Mutating a minibinder against ribonuclease VapC

The target is the bacterial ribonuclease VapC.

Target sequence: MIVADTNVIAYLLIPSPFTEMAEQLYTQDTEWVAPALWRSEFRNVLSLYMRRSLLSLDQAVALQEEAEDLLRGNEYDVVSADVLALSRDSGCSAYDCEFVVLARFLGVPLVTADRRLARAFPQYARPLETAAG

Starting binder sequence: IRPRPLSEKDRIREETESEAEARERRHRAYVEHLYIQRETSELILAELQAELDADPGNEALQALYDAYFSRYLVVLAQIAAQ

Modelled complex:
């Protein structure tokens, strides 16, 4: 079981230089979990692709549904007080802290594409390139 | 911290869908996904080609293009295996 940040989910489902690493990670561990915020972040990723004309609306909807099926039954509500305390203490965004709080609570790694986040929380977060190896 | 309950749609599907139906649904979704990846890769490569044409000899852009092209070839092979 791992907590996946939204960019790792995006790398798995949208072509990128990091898609192979995301696929290797999924082969090693098929149980990906995330805070419910991931849905809103993934919609925003898809909206940026549509603005660049890289996806049609129907394609973006299909990718969102695929991502939601991947995370089905593995989504979590986090505690606002825990997120805000961690954000205050770390200086990381409340959005990023939702993923870290969940990883800490479940006792599993957060796999992230953001090296800054991995450096901020070395006890909880692993870079994608390290986790996929 | 709490697991979110399944949506009504997901709960009904889990209760009514056979194993064989679930495998077929996931396979159709995977095939659709591969075609989306192919189309998106082609559009990204066209964007990067235009940037390379405007900035010839940009080694970082060339490396980025080569990485997306390598991924594109993997997607084509995955489609051919279906």
């Amino acid at each position: 079981m791992i907590v996946a940040d939204t960019n790792v989910i995006a790398y798995l489902l949208i072509p990128s230089p990091f898609t192979e690493m995301a696929e290797q990670l999924y082969t090693q561990d098929t149980e990906w979990v995330a805070p419910a915020l991931w849905r809103s972040e993934f919609r925003n990723v898809l909206s940026l692709y549509m603005r660049r004309s890289l996806l049609s609306l129907d394609q973006a909807v299909a990718l969102q549904e695929e991502a939601e099926d991947l995370l089905r039954g593995n989504e979590y509500d986090v505690v606002s007080a825990d997120v805000l305390a961690l954000s205050r203490d770390s200086g990381c965004s409340a959005y990023d802290c939702e993923f870290v709080v969940l990883a800490r609570f479940l006792g599993v790694p957060l796999v992230t594409a953001d090296r800054r986040l991995a450096r901020a929380f070395p006890q909880y977060a692993r870079p994608l390139e390290t986790a996929a190896g | 911290i709490r697991p979110r309950p399944l949506s009504e749609k997901d709960r009904i599907r889990e209760e009514t869908e056979s194993e064989a139906e679930a495998r077929e649904r996931r396979h159709r979704a995977y095939v659709e996904h591969l075609y989306i990846q192919r189309e998106t890769s082609e559009l990204i490569l066209a964007e990067l080609q235009a940037e390379l044409d405007a900035d010839p000899g940009n080694e970082a852009l060339q490396a980025l293009y080569d990485a997306y092209f390598s991924r594109y070839l993997v997607v084509l092979a995955q489609i051919a295996a279906q």

All structures and mutation effects here come from computation, and none has been measured in an experiment.

1. Ala29, in the binder's second helix, has no steady contact with the target. What does the longer side chain of A29M do? The mutant is predicted to bind more weakly, so the starting design remains the parent sequence. Met29 only grazes target Asp69, while the binder's N-terminal loop loses contacts, including the backbone hydrogen bond from its Arg2 to target Asp77. The methionine seems to add little, though its own contacts do not explain the changes in the loop.

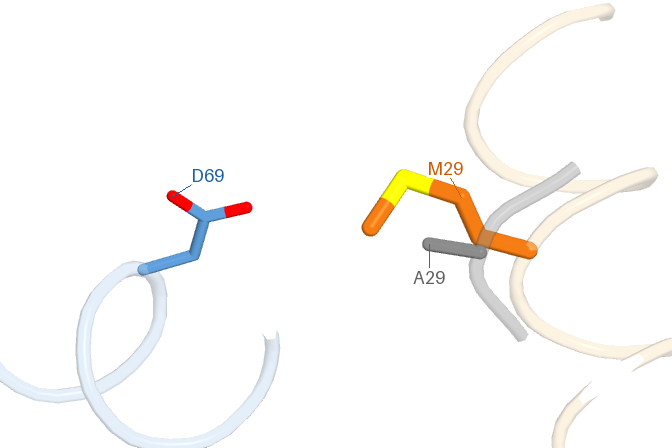
A29M beside target Asp69, with the old side chain in gray, the new one in orange and the target in blue. Only one of the repeated predictions is pictured each time, with dashes for its possible hydrogen bonds; the text counts only contacts that most of the models share.

2. Binder Ile1 lies against the target's Tyr76, Val78, Val101, Leu102 and Phe105. What follows when I1A trims it to a methyl group? Predicted binding is far weaker, and the mutation is dropped. Ala1 makes no lasting contact, and binder Arg2 and Arg4 lose their backbone hydrogen bonds to target Asp77 and Glu75. A larger nonpolar side chain on this hydrophobic patch probably holds the loop in position for backbone pairing.

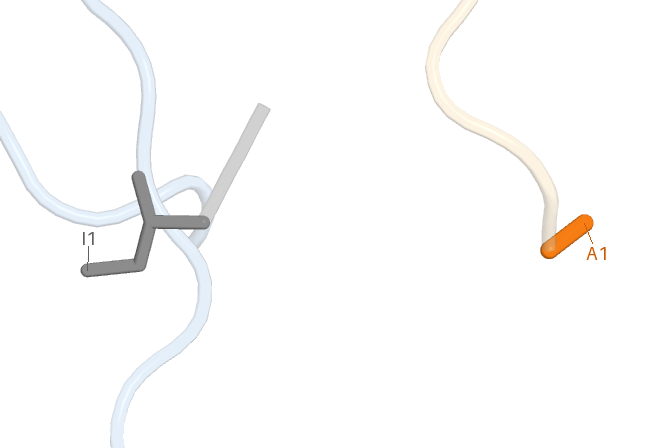
I1A, with the old binder laid onto the new pose and no target residue near enough to draw.

3. Glu47, in the binder's second helix, forms a salt bridge with target Arg52. How does the charge reversal E47R fare? The score is essentially unchanged, and Glu47 stays. Arg47 sits near the like charge of target Arg52, but it hydrogen-bonds to that residue's backbone and rests against target Leu54. These contacts may make up for the lost ion pair.

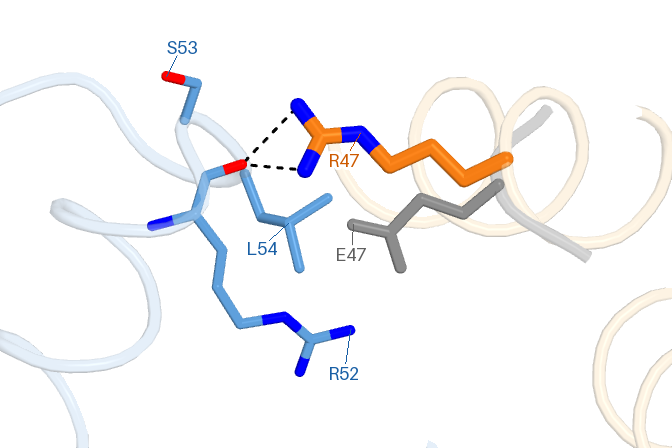
E47R with target Arg52, Ser53 and Leu54.

4. In the binder's second helix, Ile36 touches target Gln59 and Leu63, Gln37 touches target Pro15, and Ile44 touches target Leu54. In its third, Tyr68 meets target Ser16 and Pro17. What do I36V, Q37N, I44K and Y68R do together? The mutant is far inferior by the score and is discarded. It cannot be placed reliably on the target, so its contacts are unknown. Shortening two side chains and charging two others may spoil the packing, but no single mutation can be blamed.

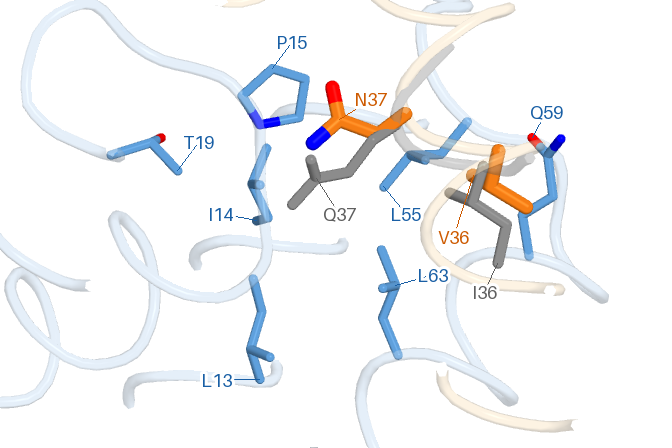
Q37N and I36V laid onto the parent's pose, near target Leu13, Pro15, Gln59 and Leu63.

5. Binder Glu39, in the second helix, hydrogen-bonds to target Gln59. What is the effect of E39Y? Predicted binding is about the same, and the parent sequence is retained. Tyr39 leans against the same glutamine without the hydrogen bond, which suggests that packing serves about as well as a polar contact here.

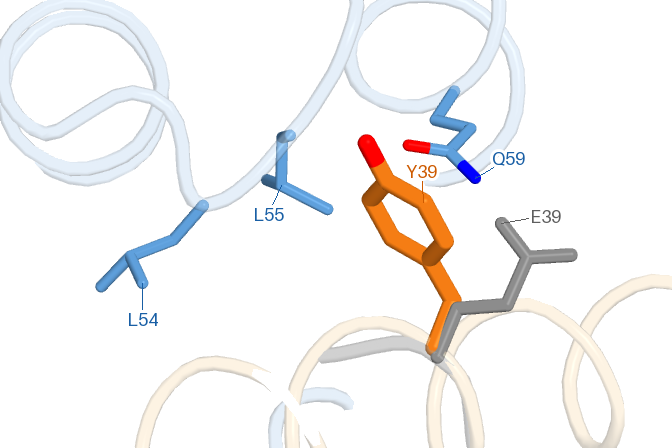
E39Y with target Leu54, Leu55 and Gln59.

6. What happens when E47Y puts an aromatic ring in place of the binder glutamate that pairs with target Arg52? This mutant is inferior by the score and is not kept. Tyr47 finds no steady partner, and binder Thr40 loses its hydrogen bond to the backbone of target Leu54, although contacts appear with target Leu13 and Leu55. Since arginine is tolerated at position 47, what matters may be some contact around target Arg52 more than a negative charge.

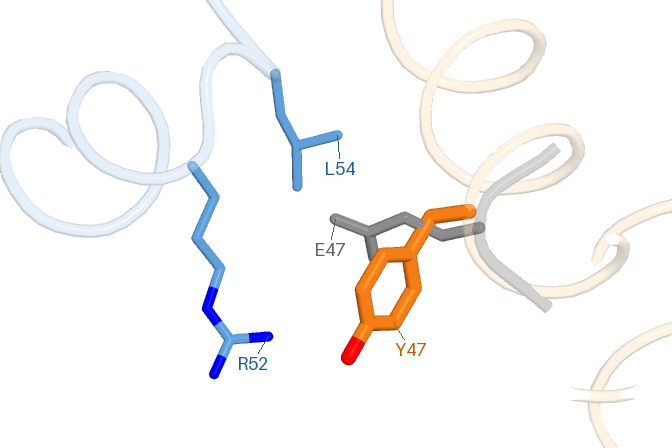
E47Y with target Arg52 and Leu54.

7. Binder Gln37 rests against Pro15 in a target loop. How does the nonpolar replacement Q37L compare? It is predicted to bind far more weakly, so Gln37 stays. No dependable binding geometry emerges, which leaves the cause uncertain. One possibility is that the glutamine amide suits the polar backbone around this loop, to which a leucine side chain cannot hydrogen-bond.

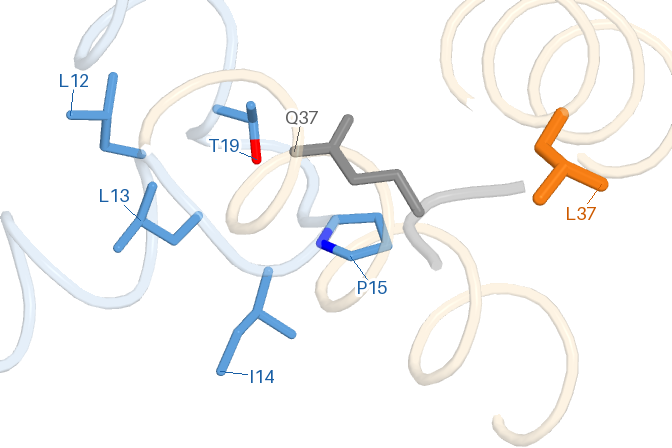
Q37L laid onto the parent's pose, with target Leu12, Leu13, Ile14, Pro15 and Thr19.

8. Binder Ile1 covers the hydrophobic patch around target Phe105, Glu39 bonds to target Gln59, Leu43 touches target Leu54, and Gln78 in the third helix just brushes target Glu23. What comes of combining I1M, E39R, L43F and Q78N? By the score the combination is far inferior, and it is set aside. The modelled complex is too uncertain to give contacts. Altered shapes at positions 1 and 43 or the reversed charge at 39 could contribute, but the effects cannot be separated.

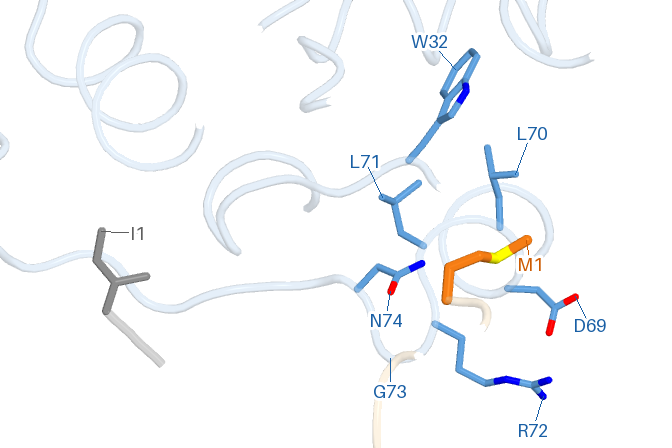
I1M laid onto the parent's pose, with target Trp32 and the stretch from Asp69 to Asn74.

9. Pro3, in the binder's N-terminal loop, lies against target Tyr76. What does P3R do? The mutant is predicted to bind more tightly and becomes the parent sequence. Arg3 keeps the tyrosine contact and adds hydrogen bonds to target Asn74 and the backbone of target Gly73. Proline has no hydrogen-bond donor, so the gain plausibly comes from bringing donors within reach of this target loop.

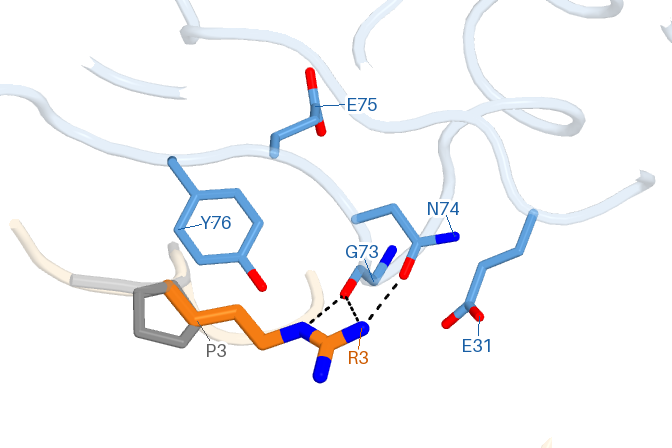
P3R with target Gly73, Asn74, Glu75 and Tyr76.

10. Arg71, in the binder's third helix, touches target Thr19 and forms a salt bridge with target Glu23. How does R71F fare? It is inferior to the parent sequence by the score, and Arg71 stays. Phe71 settles against target Pro15, Thr19 and Glu20, but the salt bridge is gone. On this acidic stretch, added packing apparently does not repay the loss of a positive charge.

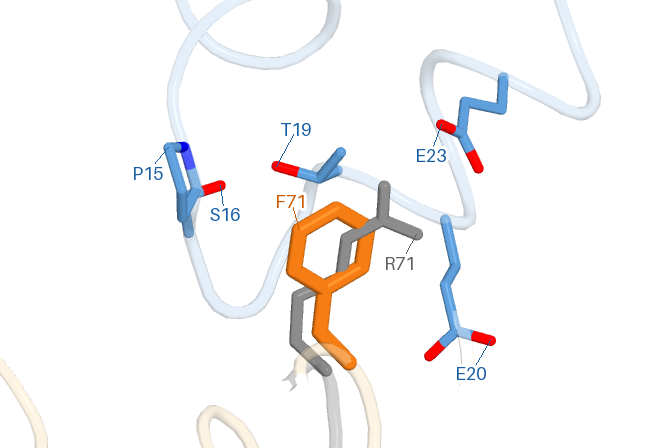
R71F with target Pro15, Thr19, Glu20 and Glu23.

11. Binder Ile1 occupies the hydrophobic patch. In the second helix, Ala22 has no steady contact, Ser41 skims target Pro15, and Leu43 touches target Leu54. What is the joint effect of I1V, A22R, S41L and L43K? The mutant is superior by the score, and all four mutations enter the parent sequence. Val1 keeps target Tyr76, Val78 and Phe105 while giving up Val101 and Leu102. Leu41 sits more fully against target Pro15, Lys43 still reaches target Leu54, and Arg22 has no steady partner. These contacts do not reveal which mutation supplies the gain.

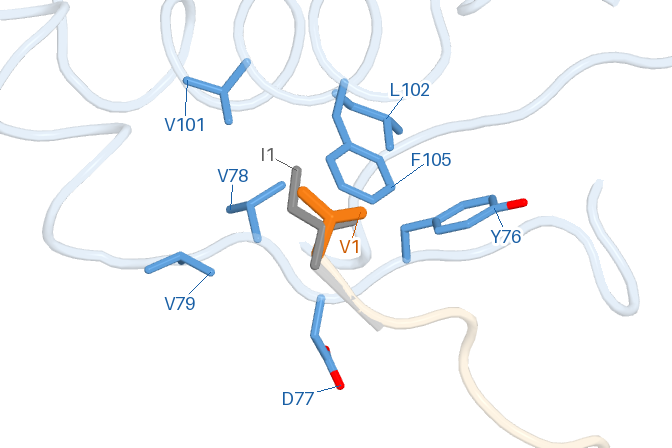
I1V with target Tyr76, Val78, Val101, Leu102 and Phe105.

12. Binder Arg3 touches target Tyr76 and hydrogen-bonds to target Asn74 and the Gly73 backbone. What changes with R3K? The two sequences score about equally, and Arg3 is retained. Lys3 preserves the contacts with target Gly73 and Tyr76 but lacks the bond to Asn74, so that bond appears dispensable.

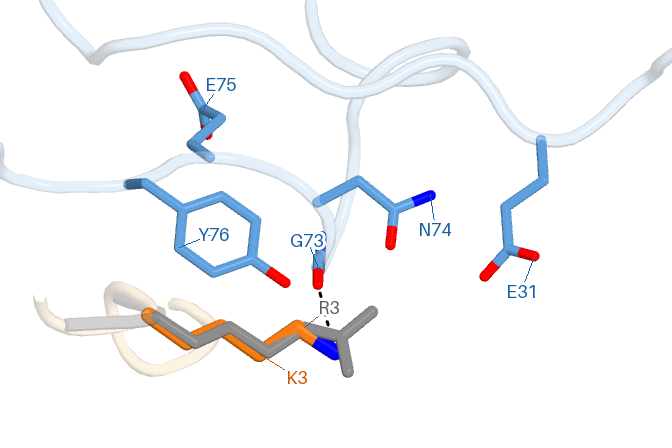
R3K with target Gly73, Asn74, Glu75 and Tyr76.

13. His33, in the binder's second helix, touches target Leu13 and hydrogen-bonds to target Glu66. What does H33R bring? Tighter binding is predicted, and the mutant becomes the parent sequence. Arg33 forms a salt bridge with target Glu66, hydrogen-bonds to the backbone of target Leu12, and lies along target Leu13 and Leu63. Binder Arg26 also gains a salt bridge with target Asp69. Arginine probably suits this mixed surface because its aliphatic stem can meet the leucines while its charged tip reaches both an acid and a backbone carbonyl.

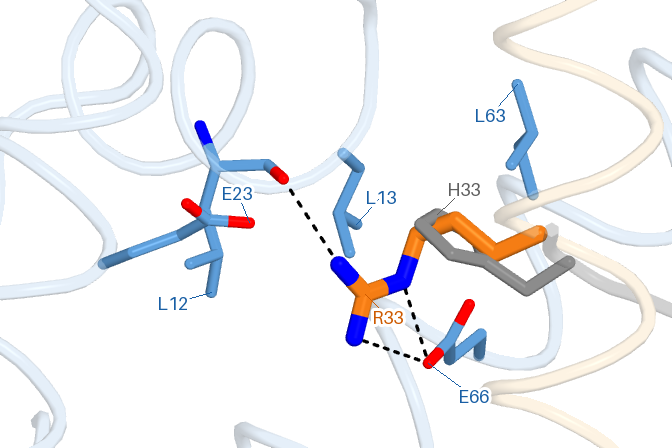
H33R with target Leu12, Leu13, Leu63 and Glu66.

14. Binder Arg4 touches the target's Ala36 and Tyr76, pairs backbone to backbone with its Glu75, and forms a salt bridge with its Asp77. How does R4K compare? Predicted binding hardly moves, and Arg4 stays. Lys4 loses the salt bridge but keeps the packing and the backbone bond, which are therefore likely to be the more important contributions.

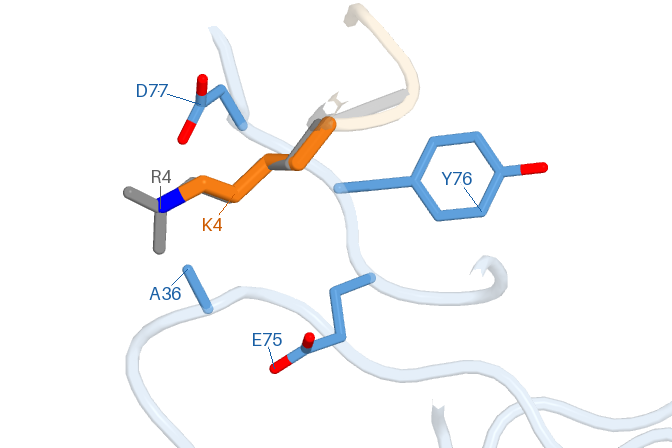
R4K with target Ala36, Glu75, Tyr76 and Asp77.

15. Binder Arg4 pairs with the backbone of target Glu75, Glu39 bonds to target Gln59, and binder Leu41 and Ala67 touch target Pro15 and Pro17, respectively. What results from R4P, E39T, L41D and A67I? The mutant is predicted to bind much more weakly and is dropped. It has no trustworthy placement on the target. Proline could disrupt backbone pairing, and aspartate puts a charge beside a nonpolar ring, but neither mutation is tested alone.

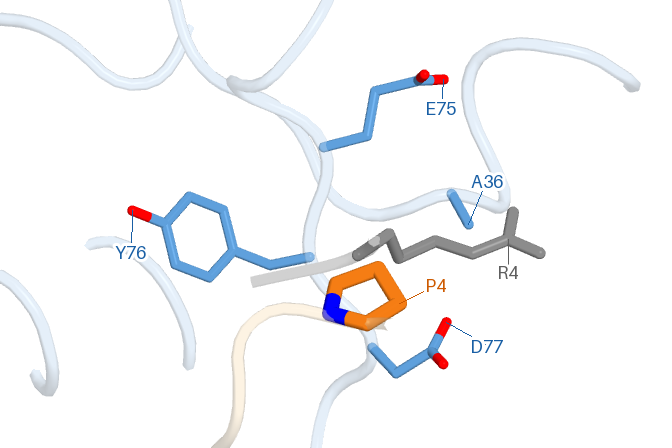
R4P with target Ala36, Glu75, Tyr76 and Asp77.

16. Binder Arg3 bonds to target Gly73, Asn74 and Tyr76, and Arg22 now lies near target Arg72. Binder Arg71 pairs with target Glu23, which binder Gln78 only brushes. What do R3K, R22F, R71F and Q78Y do together? The result is far inferior by the score, and the parent sequence stands. The binder shifts: Phe22 meets target Asp69, Leu70 and Arg72, Phe71 meets target Pro15 and Leu54, and Tyr78 bonds to the backbones of target Ser16 and Glu20. Lys3 keeps target Gly73 and Tyr76, while binder Arg26 trades target Asp69 for Glu23. The new contacts apparently do not compensate for the displacement. R71F, unfavorable alone, may account for part of the loss.

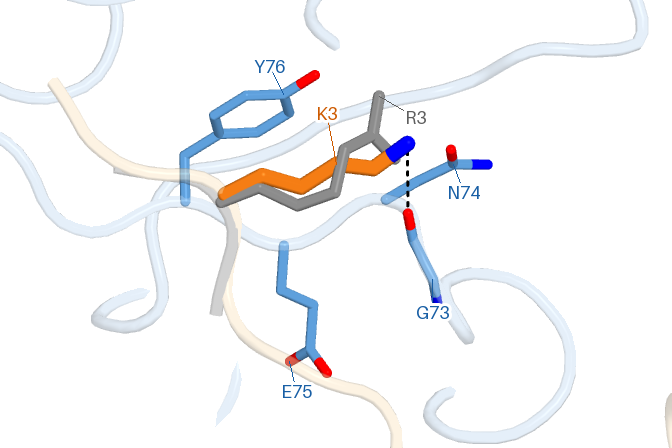
R3K with target Gly73, Asn74, Glu75 and Tyr76.

17. Binder Leu41 rests on target Pro15. What happens when L41S restores the original serine? The score is about level, and Leu41 is kept. Ser41 scarcely reaches the proline, but binder Arg71 now touches it, and binder Gln37 gains contacts with target Leu12 and Leu13. Leucine thus seems unnecessary in this background, perhaps because other residues compensate.

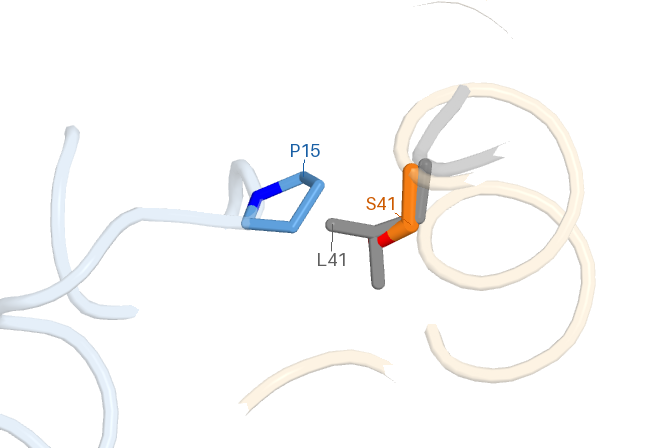
L41S with target Pro15.

The best design overall carries I1V, P3R, A22R, H33R, S41L and L43K. It is predicted to bind far more tightly than the starting design, and its interface is modelled with confidence.

Final binder sequence: VRRRPLSEKDRIREETESEAERRERRHRAYVERLYIQRETLEKILAELQAELDADPGNEALQALYDAYFSRYLVVLAQIAAQ

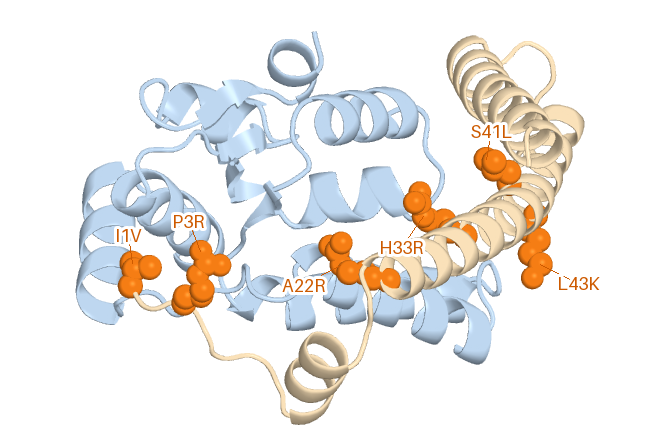
The whole final complex, with the target in pale blue, the binder in pale orange and the side chains that differ from the start as orange spheres.

The predictions favor a binder that holds VapC with both its N-terminal loop and its helices. In the loop, they favor a branched hydrophobic residue, isoleucine or valine, at position 1 against target Tyr76, Val78 and Phe105. Arginine or lysine serves at positions 3 and 4, with the loop's backbone free to pair with target Glu75 and Asp77.

Along the helices, they favor arginine at 33 for target Glu66 and the nearby leucines, glutamine at 37 beside target Pro15, and arginine at 71 opposite target Glu23. Position 47 accepts glutamate or arginine, both of which reach target Arg52, while 39 tolerates glutamate or tyrosine and 41 serine or leucine. Binder Ile36, Thr40, Ile44, Ala67 and Tyr68 also line the interface, though their separate contributions are untested. The predictions argue against alanine at 1, methionine at 29, leucine at 37, tyrosine at 47 and phenylalanine at 71: on these helices, a more hydrophobic side chain is no assurance of tighter predicted binding.